Designing an antibody Fv against a Vulcanisaeta BtpA/SgcQ family protein

The binder covers parts of two helices, the loops that follow them and the N-terminal stretch of a BtpA/SgcQ family protein from an unclassified Vulcanisaeta. This surface mixes acidic and basic side chains with exposed backbone.

Target sequence: MPTLKFRDDRPTLIGVVHLPPLPGSIRYGGLDISTIVDFAVRNARVLDEAGFDAVILENYHDYPFRARVREPETIASMAIIAREVVRSVNIPVGINLLRNSGPEAAAIAAVLVHPSLGLTPTAKP

Starting Fv: VH: QVQLLESGGGLVQPGRSLRLSCAASGFNIAIRILHWVRQPPGKGLEWVSGSYPDDDKTVYADSVKGRFTISRDSAKNSLHLQMNSLRVEDTALYYCAKGFRYRTDDDRWLERLAIWGQGTMVTVSS VL: AIRMTQSPSSLSASVGDRVTITCRASQSISNYLNWYQQKPGKAPNLLIYAASTLQSGVPSRFSGSGSGTDFTLTISSLQPEDFATYYCQQSYDLPFTFGGGTKVEIK

Predicted starting complex, target first:
């Protein structure tokens, strides 16, 4: 697991990858998971190379959001995407499942937590 | 913006020492892969040394092993190359470069040098 | 150490030409090969990694192919800003090693 080591003499830069609509969301249009993974990996690598200290994967385009993410497809899709992004960058990777989906994000992190993986689950009220 | 800026080059006599610095801005050196790569005037690129954050691993080209020491200064956010017992063949433009790697399906690392400094010139001459 | 052999060492070409540069490894390196561009007085610039993956921001006229021991960099339609020296580099084992370079000059 990569350790978060931020500098005190400059702002911490955290980048966000706004994912296309995920399987199980209202706006999902059928884009296959491998295409979403490629998108996420490419964007995360750009942020890593640009000097961001961490990157967050976010289901921003799943709007309108349910009060809580319950769809197994959405959770499984995020886990697949996160695993490939973690393998592809050299900065910590976080997950933000909108809205109020902290337990679901923590479940993904628990499945993917390994000494070589660095996931940080997050949830927004 | 991510930048690497090398300094400390100059003209030195054979057998003497020189210490190069690479100041990093826009990222934390302590958790990143950094390398020294050199280019003799009019010639190609030669990898010199690398520093990996994993267990403070350092690696050297055979031509410099035992003479050069790569190190990190987290307080100054800089990479250093201590060059002892310099030889005429060490004359080169010395670049600092930042490595990025990913885990392949073969369970190896593929590494690329995506960010480079502009280099600092070292001339070893009588 | 893995020896990398580039050919040709130099070539002359016109704007619009298709240019091909080859790189050979002394042993199989799978797809662990990167390509760099270097203009006079400048640092190297990453073009391609993993034999065929285009670095972000690099024009699509650049492409790479090959696996094992034989690799190719192709510029589909040479532009004025492409006159430079090109280097391959294996990332299979330390020490990393570079090819001798290919200088692409205006005809």
């Amino acid at each position: 697991m990569p350790t978060l080591k931020f500098r005190d003499d400059r702002p911490t830069l955290i980048g966000v990858v706004h994912l296309p609509p995920l399987p199980g969301s209202i706006r999902y249009g059928g884009l296959d998971i491998s295409t979403i993974v490629d998108f996420a990996v490419r964007n995360a690598r750009v942020l890593d190379e640009a000097g961001f200290d961490a990157v967050i994967l976010e289901n921003y385009h799943d709007y309108p959001f349910r009060a809580r993410v319950r769809e197994p497809e959405t959770i499984a899709s995020m886990a697949i995407i996160a695993r490939e992004v973690v393998r592809s960058v050299n900065i910590p990777v976080g997950i933000n499942l909108l809205r109020n989906s902290g337990p679901e994000a923590a479940a993904i992190a628990a499945v993917l937590v390994h000494p070589s993986l660095g996931l940080t689950p997050t949830a927004k009220p | 913006q991510v930048q690497l800026l090398e300094s400390g080059g100059g003209l030195v006599q054979p057998g003497r020492s020189l210490r190069l610095s690479c100041a990093a801005s826009g990222f934390n050196i302590a958790i990143r892969i950094l390398h020294w790569v050199r280019q003799p005037p009019g010639k190609g690129l030669e990898w010199v040394s690398g520093s990996y954050p994993d267990d403070d691993k350092t690696v050297y080209a055979d031509s410099v092993k035992g003479r050069f020491t790569i190190s990190r200064d987290s307080a100054k956010n800089s990479l250093h190359l201590q060059m002892n017992s310099l030889r005429v063949e060490d004359t080169a433009l010395y670049y600092c470069a930042k490595g990025f790697r990913y885990r392949t399906d073969d369970d190896r690392w593929l590494e690329r040098l995506a960010i480079w400094g502009q280099g600092t010139m070292v001339t070893v001459s009588s | 150490a893995i020896r990398m052999t580039q050919s040709p060492s130099s070539l002359s070409a016109s704007v619009g030409d298709r240019v091909t540069i080859t790189c050979r490894a002394s042993q199989s390196i799978s797809n662990y090969l990167n390509w760099y561009q270097q203009k006079p007085g400048k640092a190297p610039n990453l073009l391609i990694y993993a034999a065929s993956t285009l670095q972000s921001g690099v024009p699509s006229r650049f492409s790479g192919s090959g696996s094992g021991t034989d690799f190719t960099l192709t510029i589909s339609s040479l532009q004025p800003e492409d006159f430079a020296t090109y280097y391959c580099q294996q990332s299979y084992d330390l020490p990393f090693t570079f090819g001798g370079g290919t200088k692409v000059e205006i005809k």

All structures and binding effects here are computed with a model, not measured. Binder residues carry H: (heavy chain) or L: (light chain), target residues have no prefix, and numbering is sequential along each chain. Each variant is made from, and compared with, the best design so far, called the reference.

1. H:Ala30 in CDR-H1 has no steady target contact, while H:Phe100 in CDR-H3 lies against Asp48 and Glu49. If H:A30Y/H:F100K were made, would you predict a stronger or weaker binder? Weaker, in the model. H:Tyr30 meets Lys5 and H:Lys100 forms a salt bridge with Glu49, but the pose shifts, gaining contacts at Phe52 and Asp53 while losing hydrogen bonds to Asn90 and Arg7. The rearrangement may cost more than it returns, though neither edit can be blamed alone.

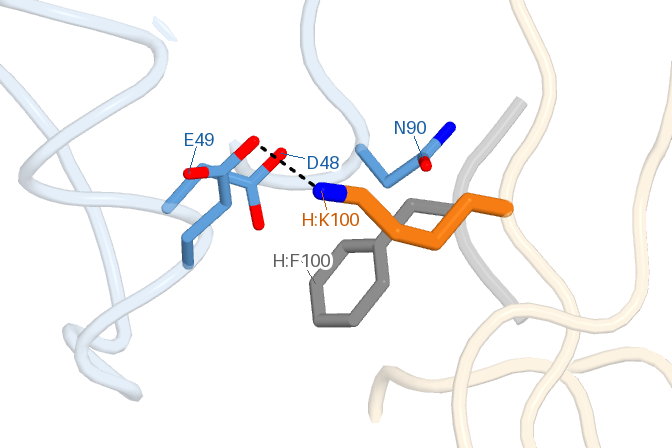
H:F100K near Asp48, Glu49 and Asn90, with the old side chain gray, the new one orange and target residues blue. Here and below, any dashes link polar atoms that lie close in one sampled model; some don't hold up in repeat predictions, and the text doesn't count them.

2. H:Ile31 in CDR-H1 only grazes Thr3 and Lys5. What would you expect H:I31Q to do to the strength of binding, if anything? It is predicted to strengthen it, and this variant becomes the reference. H:Gln31 settles against Lys5 and the H:Ser74 backbone gains a hydrogen bond to Arg7, although H:Arg32 loses its salt bridge with Asp48. A flexible amide probably suits this polar stretch better than a branched hydrocarbon does.

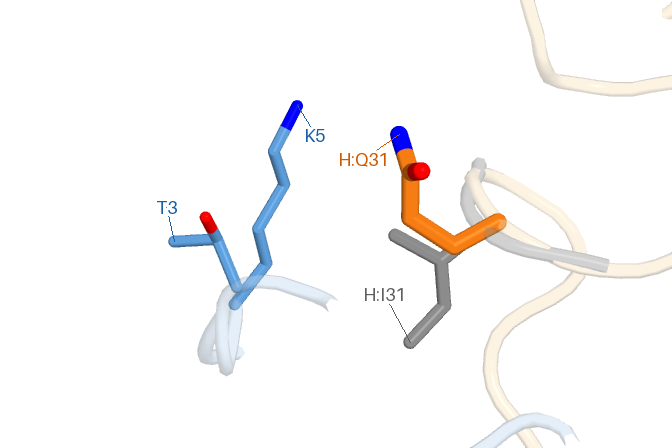
H:I31Q beside Thr3 and Lys5.

3. H:Ile33, also in CDR-H1, makes no lasting contact with the target. Could H:I33A give the binder a tighter hold? No, the predicted hold is far looser. Alanine makes no contact either. H:Gln31 and H:Arg32 gain polar contacts, while H:Ala114 leaves Glu49. These changes hardly explain so large a loss, so the isoleucine may support the loop from within.

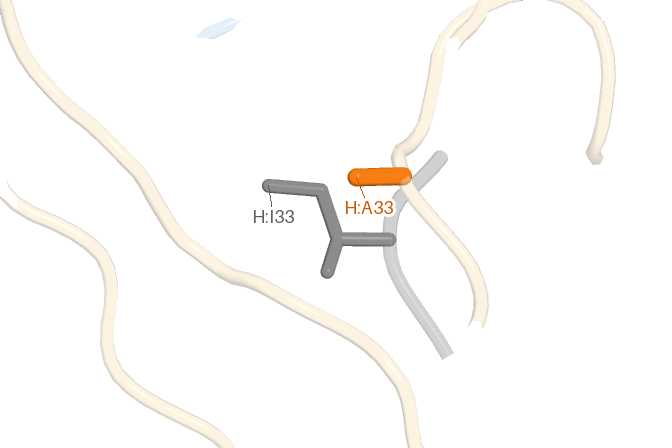
H:I33A, with no target residue close enough to draw.

4. H:Asn28 in CDR-H1 rests on Arg7, and H:Tyr102 in CDR-H3 on Arg45 and Ser88. In what direction, if any, would H:N28D/H:Y102H move binding? Upward, by prediction, and both edits are carried forward. H:Asp28 adds a salt bridge with Arg7, while H:His102 keeps only Ser88. H:Ser74 and H:Asn77 lose contacts with Arg7, and H:Arg103 loses one hydrogen bond to Arg87. Either the charge pairing or the smaller ring could be responsible for the gain.

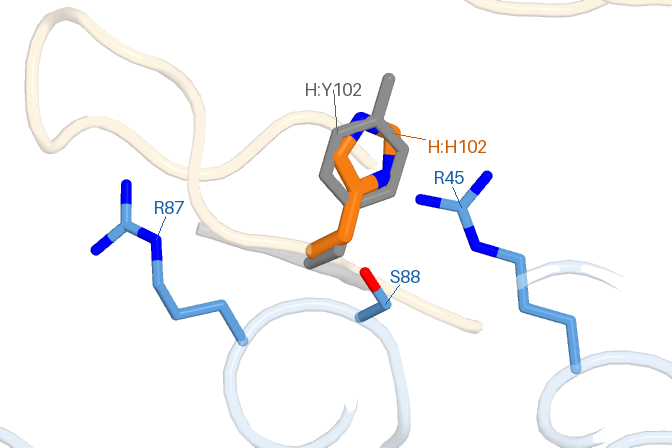
H:Y102H with Arg45, Arg87 and Ser88.

5. H:Arg103 in CDR-H3 lies along Arg87, and their backbones share a hydrogen bond. If H:R103E were made, would you call the result a stronger or weaker binder? Far weaker, as modelled. The variant cannot be placed reliably on the target, so its contacts are unknown. Glutamate looks like a natural partner for Arg87, but the long arginine side chain may matter more for packing and for the loop shape that aligns the backbones.

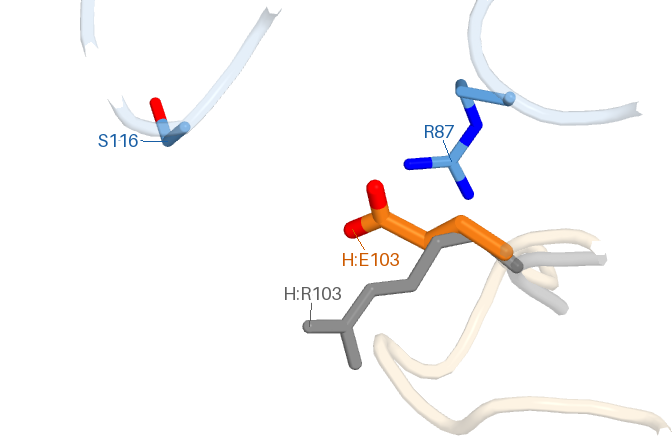
H:R103E laid onto the reference pose, near Arg87 and Ser116.

6. H:Phe27 in CDR-H1 just brushes Arg10. What would you expect H:F27E to do to binding? It is predicted to weaken it greatly. H:Glu27 touches Gly51 without forming a salt bridge to Arg10, and framework residue H:Val2 loses its contact with Ala50. An aromatic ring here commonly anchors CDR-H1 against the antibody core, a role that a carboxylate would probably fill poorly.

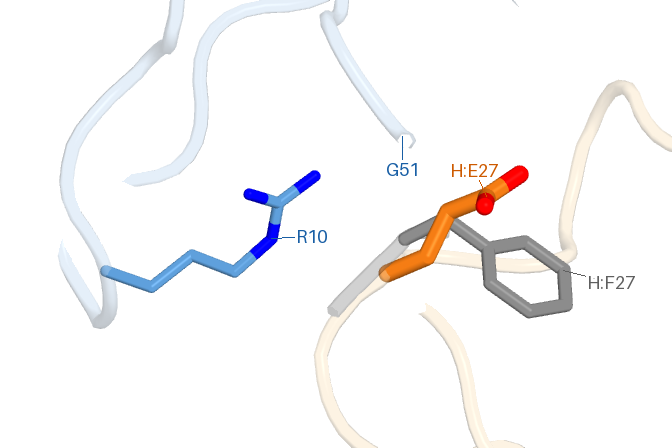
H:F27E with Arg10 and Gly51.

7. H:Arg32 in CDR-H1 hydrogen-bonds to the backbone of Asn90, and H:Arg101 in CDR-H3 bonds to the same residue through its own backbone. Could H:R32K/H:R101P tighten the hold on the target? No, the computed hold is far looser, and no dependable pose emerges. Lysine has less reach and fewer hydrogen-bond donors than arginine, while proline removes a backbone NH and restricts the loop. Either could disrupt the bonding around Asn90.

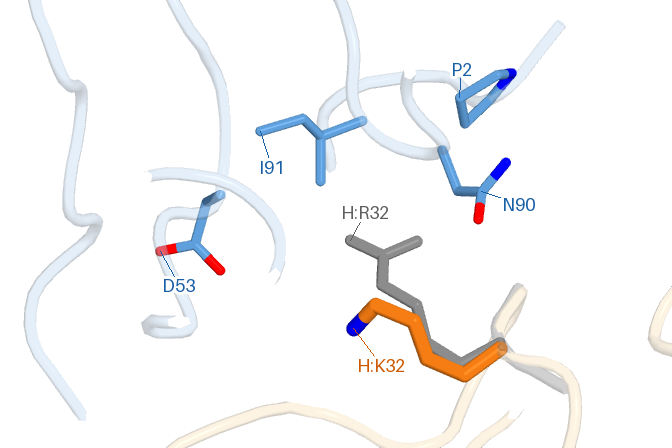
H:R32K superimposed on the reference pose, with Pro2, Asp53, Asn90 and Ile91.

8. H:R32L changes only the arginine that bonds to the Asn90 backbone. In what direction, if any, would it move binding? Sharply downward, in the prediction. Again the model finds no trustworthy placement. A leucine side chain cannot donate a hydrogen bond and has no charge to offer nearby acidic residues, which suggests that this position needs the polar reach of arginine.

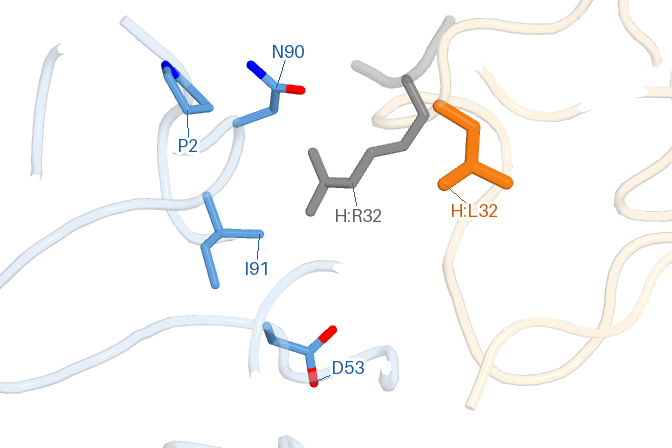
H:R32L superimposed on the reference pose, with Pro2, Asp53, Asn90 and Ile91.

9. H:Asp28 sits against Arg7 and forms a salt bridge with it. Would H:D28A make a stronger or weaker binder? Neither; predicted binding is comparable, and the reference keeps aspartate. Alanine still touches Arg7, the pose shifts, and H:His102 gains contact with Arg45. The salt bridge seems dispensable, perhaps because exposed ion pairs compete with water or because the shift compensates.

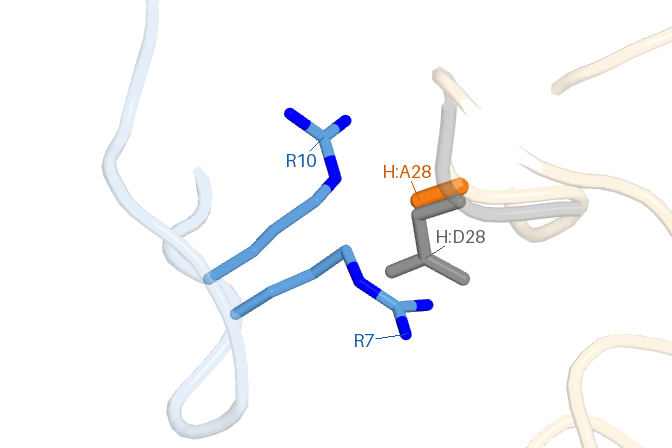
H:D28A near Arg7 and Arg10.

10. H:Gly26 in CDR-H1 skims Arg10 and Gly51, and H:Asp54 in CDR-H2 has no steady partner on the target. What, if anything, would you expect from H:G26Y/H:D54L? Stronger binding is predicted, and this variant becomes the reference. H:Tyr26 still only skims the same residues, whereas H:Leu54 now rests on Pro2. Leucine against the nonpolar proline ring is a plausible source of the gain, but the two edits are not tested apart.

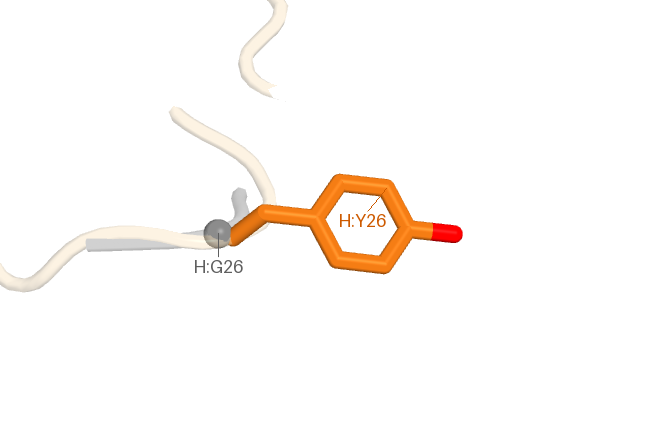
H:G26Y, with no target residue near enough to show.

11. H:Tyr26 has only glancing contact with Arg10 and Gly51, while the backbone of H:Thr104 in CDR-H3 hydrogen-bonds to Arg87. Could H:Y26L/H:T104I give a tighter hold? No, the modelled hold is looser. H:Leu26 remains peripheral and H:Ile104 loses the hydrogen bond. A new salt bridge from H:Asp106 to Arg87 and a bond from H:Arg32 to the Phe52 backbone do not make up the difference. Isoleucine may displace the loop, though losing the tyrosine could also matter.

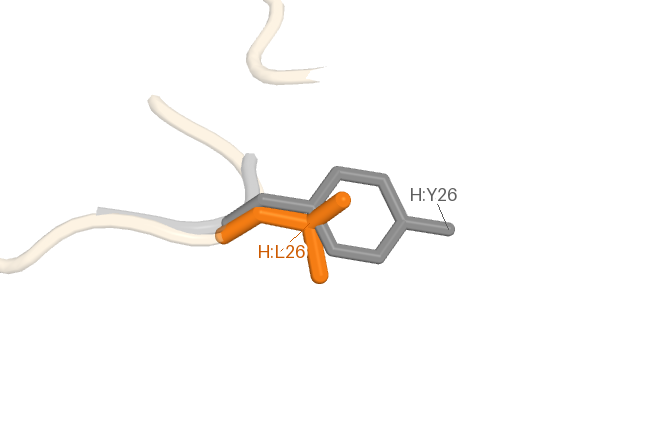
H:Y26L, with no target residue within drawing range.

12. H:Phe100 covers Asp48 and Glu49. In the current reference, H:His102 touches Ser88 and Arg45 and hydrogen-bonds to the latter. Which way, if at all, would H:F100H/H:H102L move binding? Far downward, as computed. H:His100 keeps both neighbours, but H:Leu102 retains only Ser88. H:Ala114 also leaves Glu49, although H:Arg103 regains a bond to Arg87. The lost Arg45 contacts may contribute, as may replacing phenylalanine with a smaller, more polar ring.

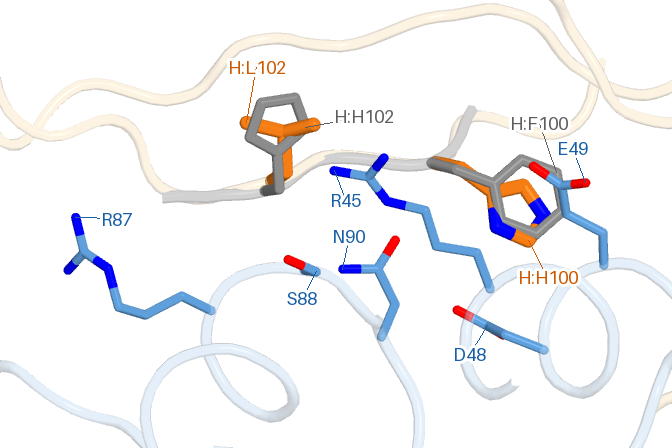
H:F100H/H:H102L among Arg45, Asp48, Glu49, Arg87, Ser88 and Asn90.

13. H:Asp28 pairs with Arg7, and H:Gln31 now hydrogen-bonds to the backbone of Thr3. If H:D28N/H:Q31F were made, would the binder be stronger or weaker? Far weaker, by prediction, with no pose reliable enough to read contacts from. Position 28 has already accommodated asparagine and alanine, so suspicion falls on the bulky phenylalanine, whose side chain cannot make the Thr3 bond. This variant does not isolate it, however.

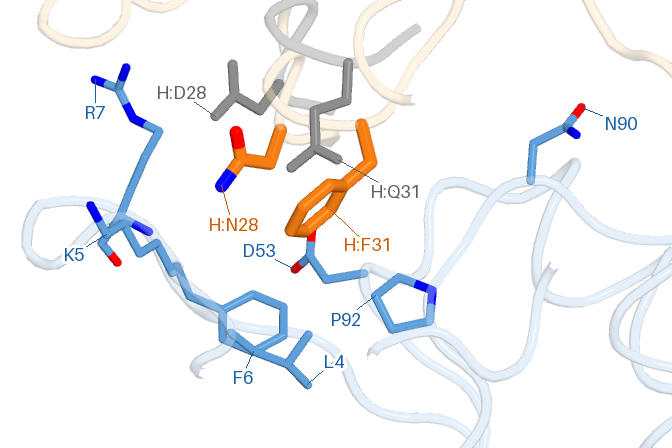
H:D28N/H:Q31F with Leu4, Lys5, Phe6, Arg7, Asp53, Asn90 and Pro92.

14. H:Gln31 bonds to the Thr3 backbone, and the H:Thr104 backbone to Arg87. What would you expect H:Q31M/H:T104N to do to binding strength? The model expects it to weaken. H:Asn104 preserves its bond and H:Asp107 gains a salt bridge with Arg87, but H:Met31 loses Thr3 and scarcely reaches Lys5. This fits a preference for an amide at position 31, without excluding a cost at 104.

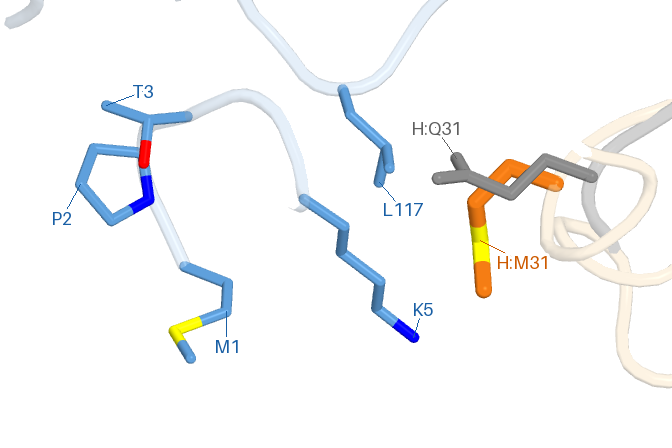
H:Q31M with Met1, Pro2, Thr3, Lys5 and Leu117.

The best design overall is variant 10, which carries H:G26Y/H:N28D/H:I31Q/H:D54L/H:Y102H. Its interface is modelled with confidence, and its predicted binding is far better than that of the starting Fv.

Final Fv: VH: QVQLLESGGGLVQPGRSLRLSCAASYFDIAQRILHWVRQPPGKGLEWVSGSYPLDDKTVYADSVKGRFTISRDSAKNSLHLQMNSLRVEDTALYYCAKGFRHRTDDDRWLERLAIWGQGTMVTVSS VL: AIRMTQSPSSLSASVGDRVTITCRASQSISNYLNWYQQKPGKAPNLLIYAASTLQSGVPSRFSGSGSGTDFTLTISSLQPEDFATYYCQQSYDLPFTFGGGTKVEIK

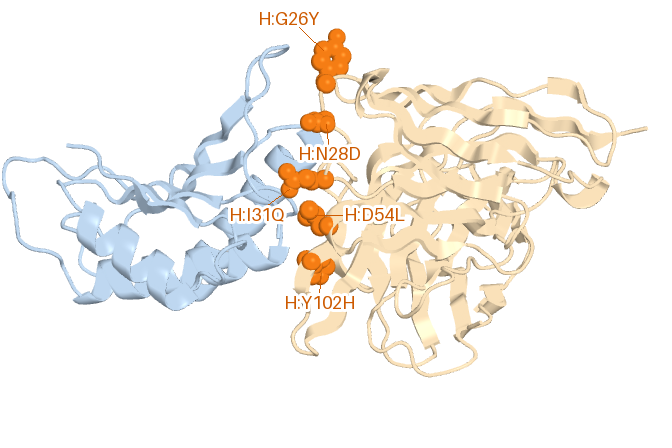
The final complex, with the target pale blue, the binder pale orange and side chains that differ from the start as orange spheres.

Against this target, the predictions favor a CDR-H3 that spans both helices, with H:Phe100 over Asp48 and Glu49 and a polar ring, H:His102, against Arg45 and Ser88. The backbones of H:Arg101, H:Arg103 and H:Thr104 supply hydrogen bonds to Asn90 and Arg87. Around them, H:Arg112, H:Ala114 and L:Gln55 meet Glu49, and L:Tyr49 meets Arg45, though these four positions are untested.

Along the target's N-terminal stretch, the predictions favor an amide at H:31 and, as a pair, H:Tyr26 with a nonpolar H:Leu54 on Pro2. Position H:28 accepts aspartate or alanine. They also favor keeping H:Arg32 and H:Arg103, along with the hydrophobic H:Phe27 and H:Ile33, which probably support CDR-H1. They argue against trimming a residue merely because it misses the target, and against adding a charge merely because an opposite one lies nearby.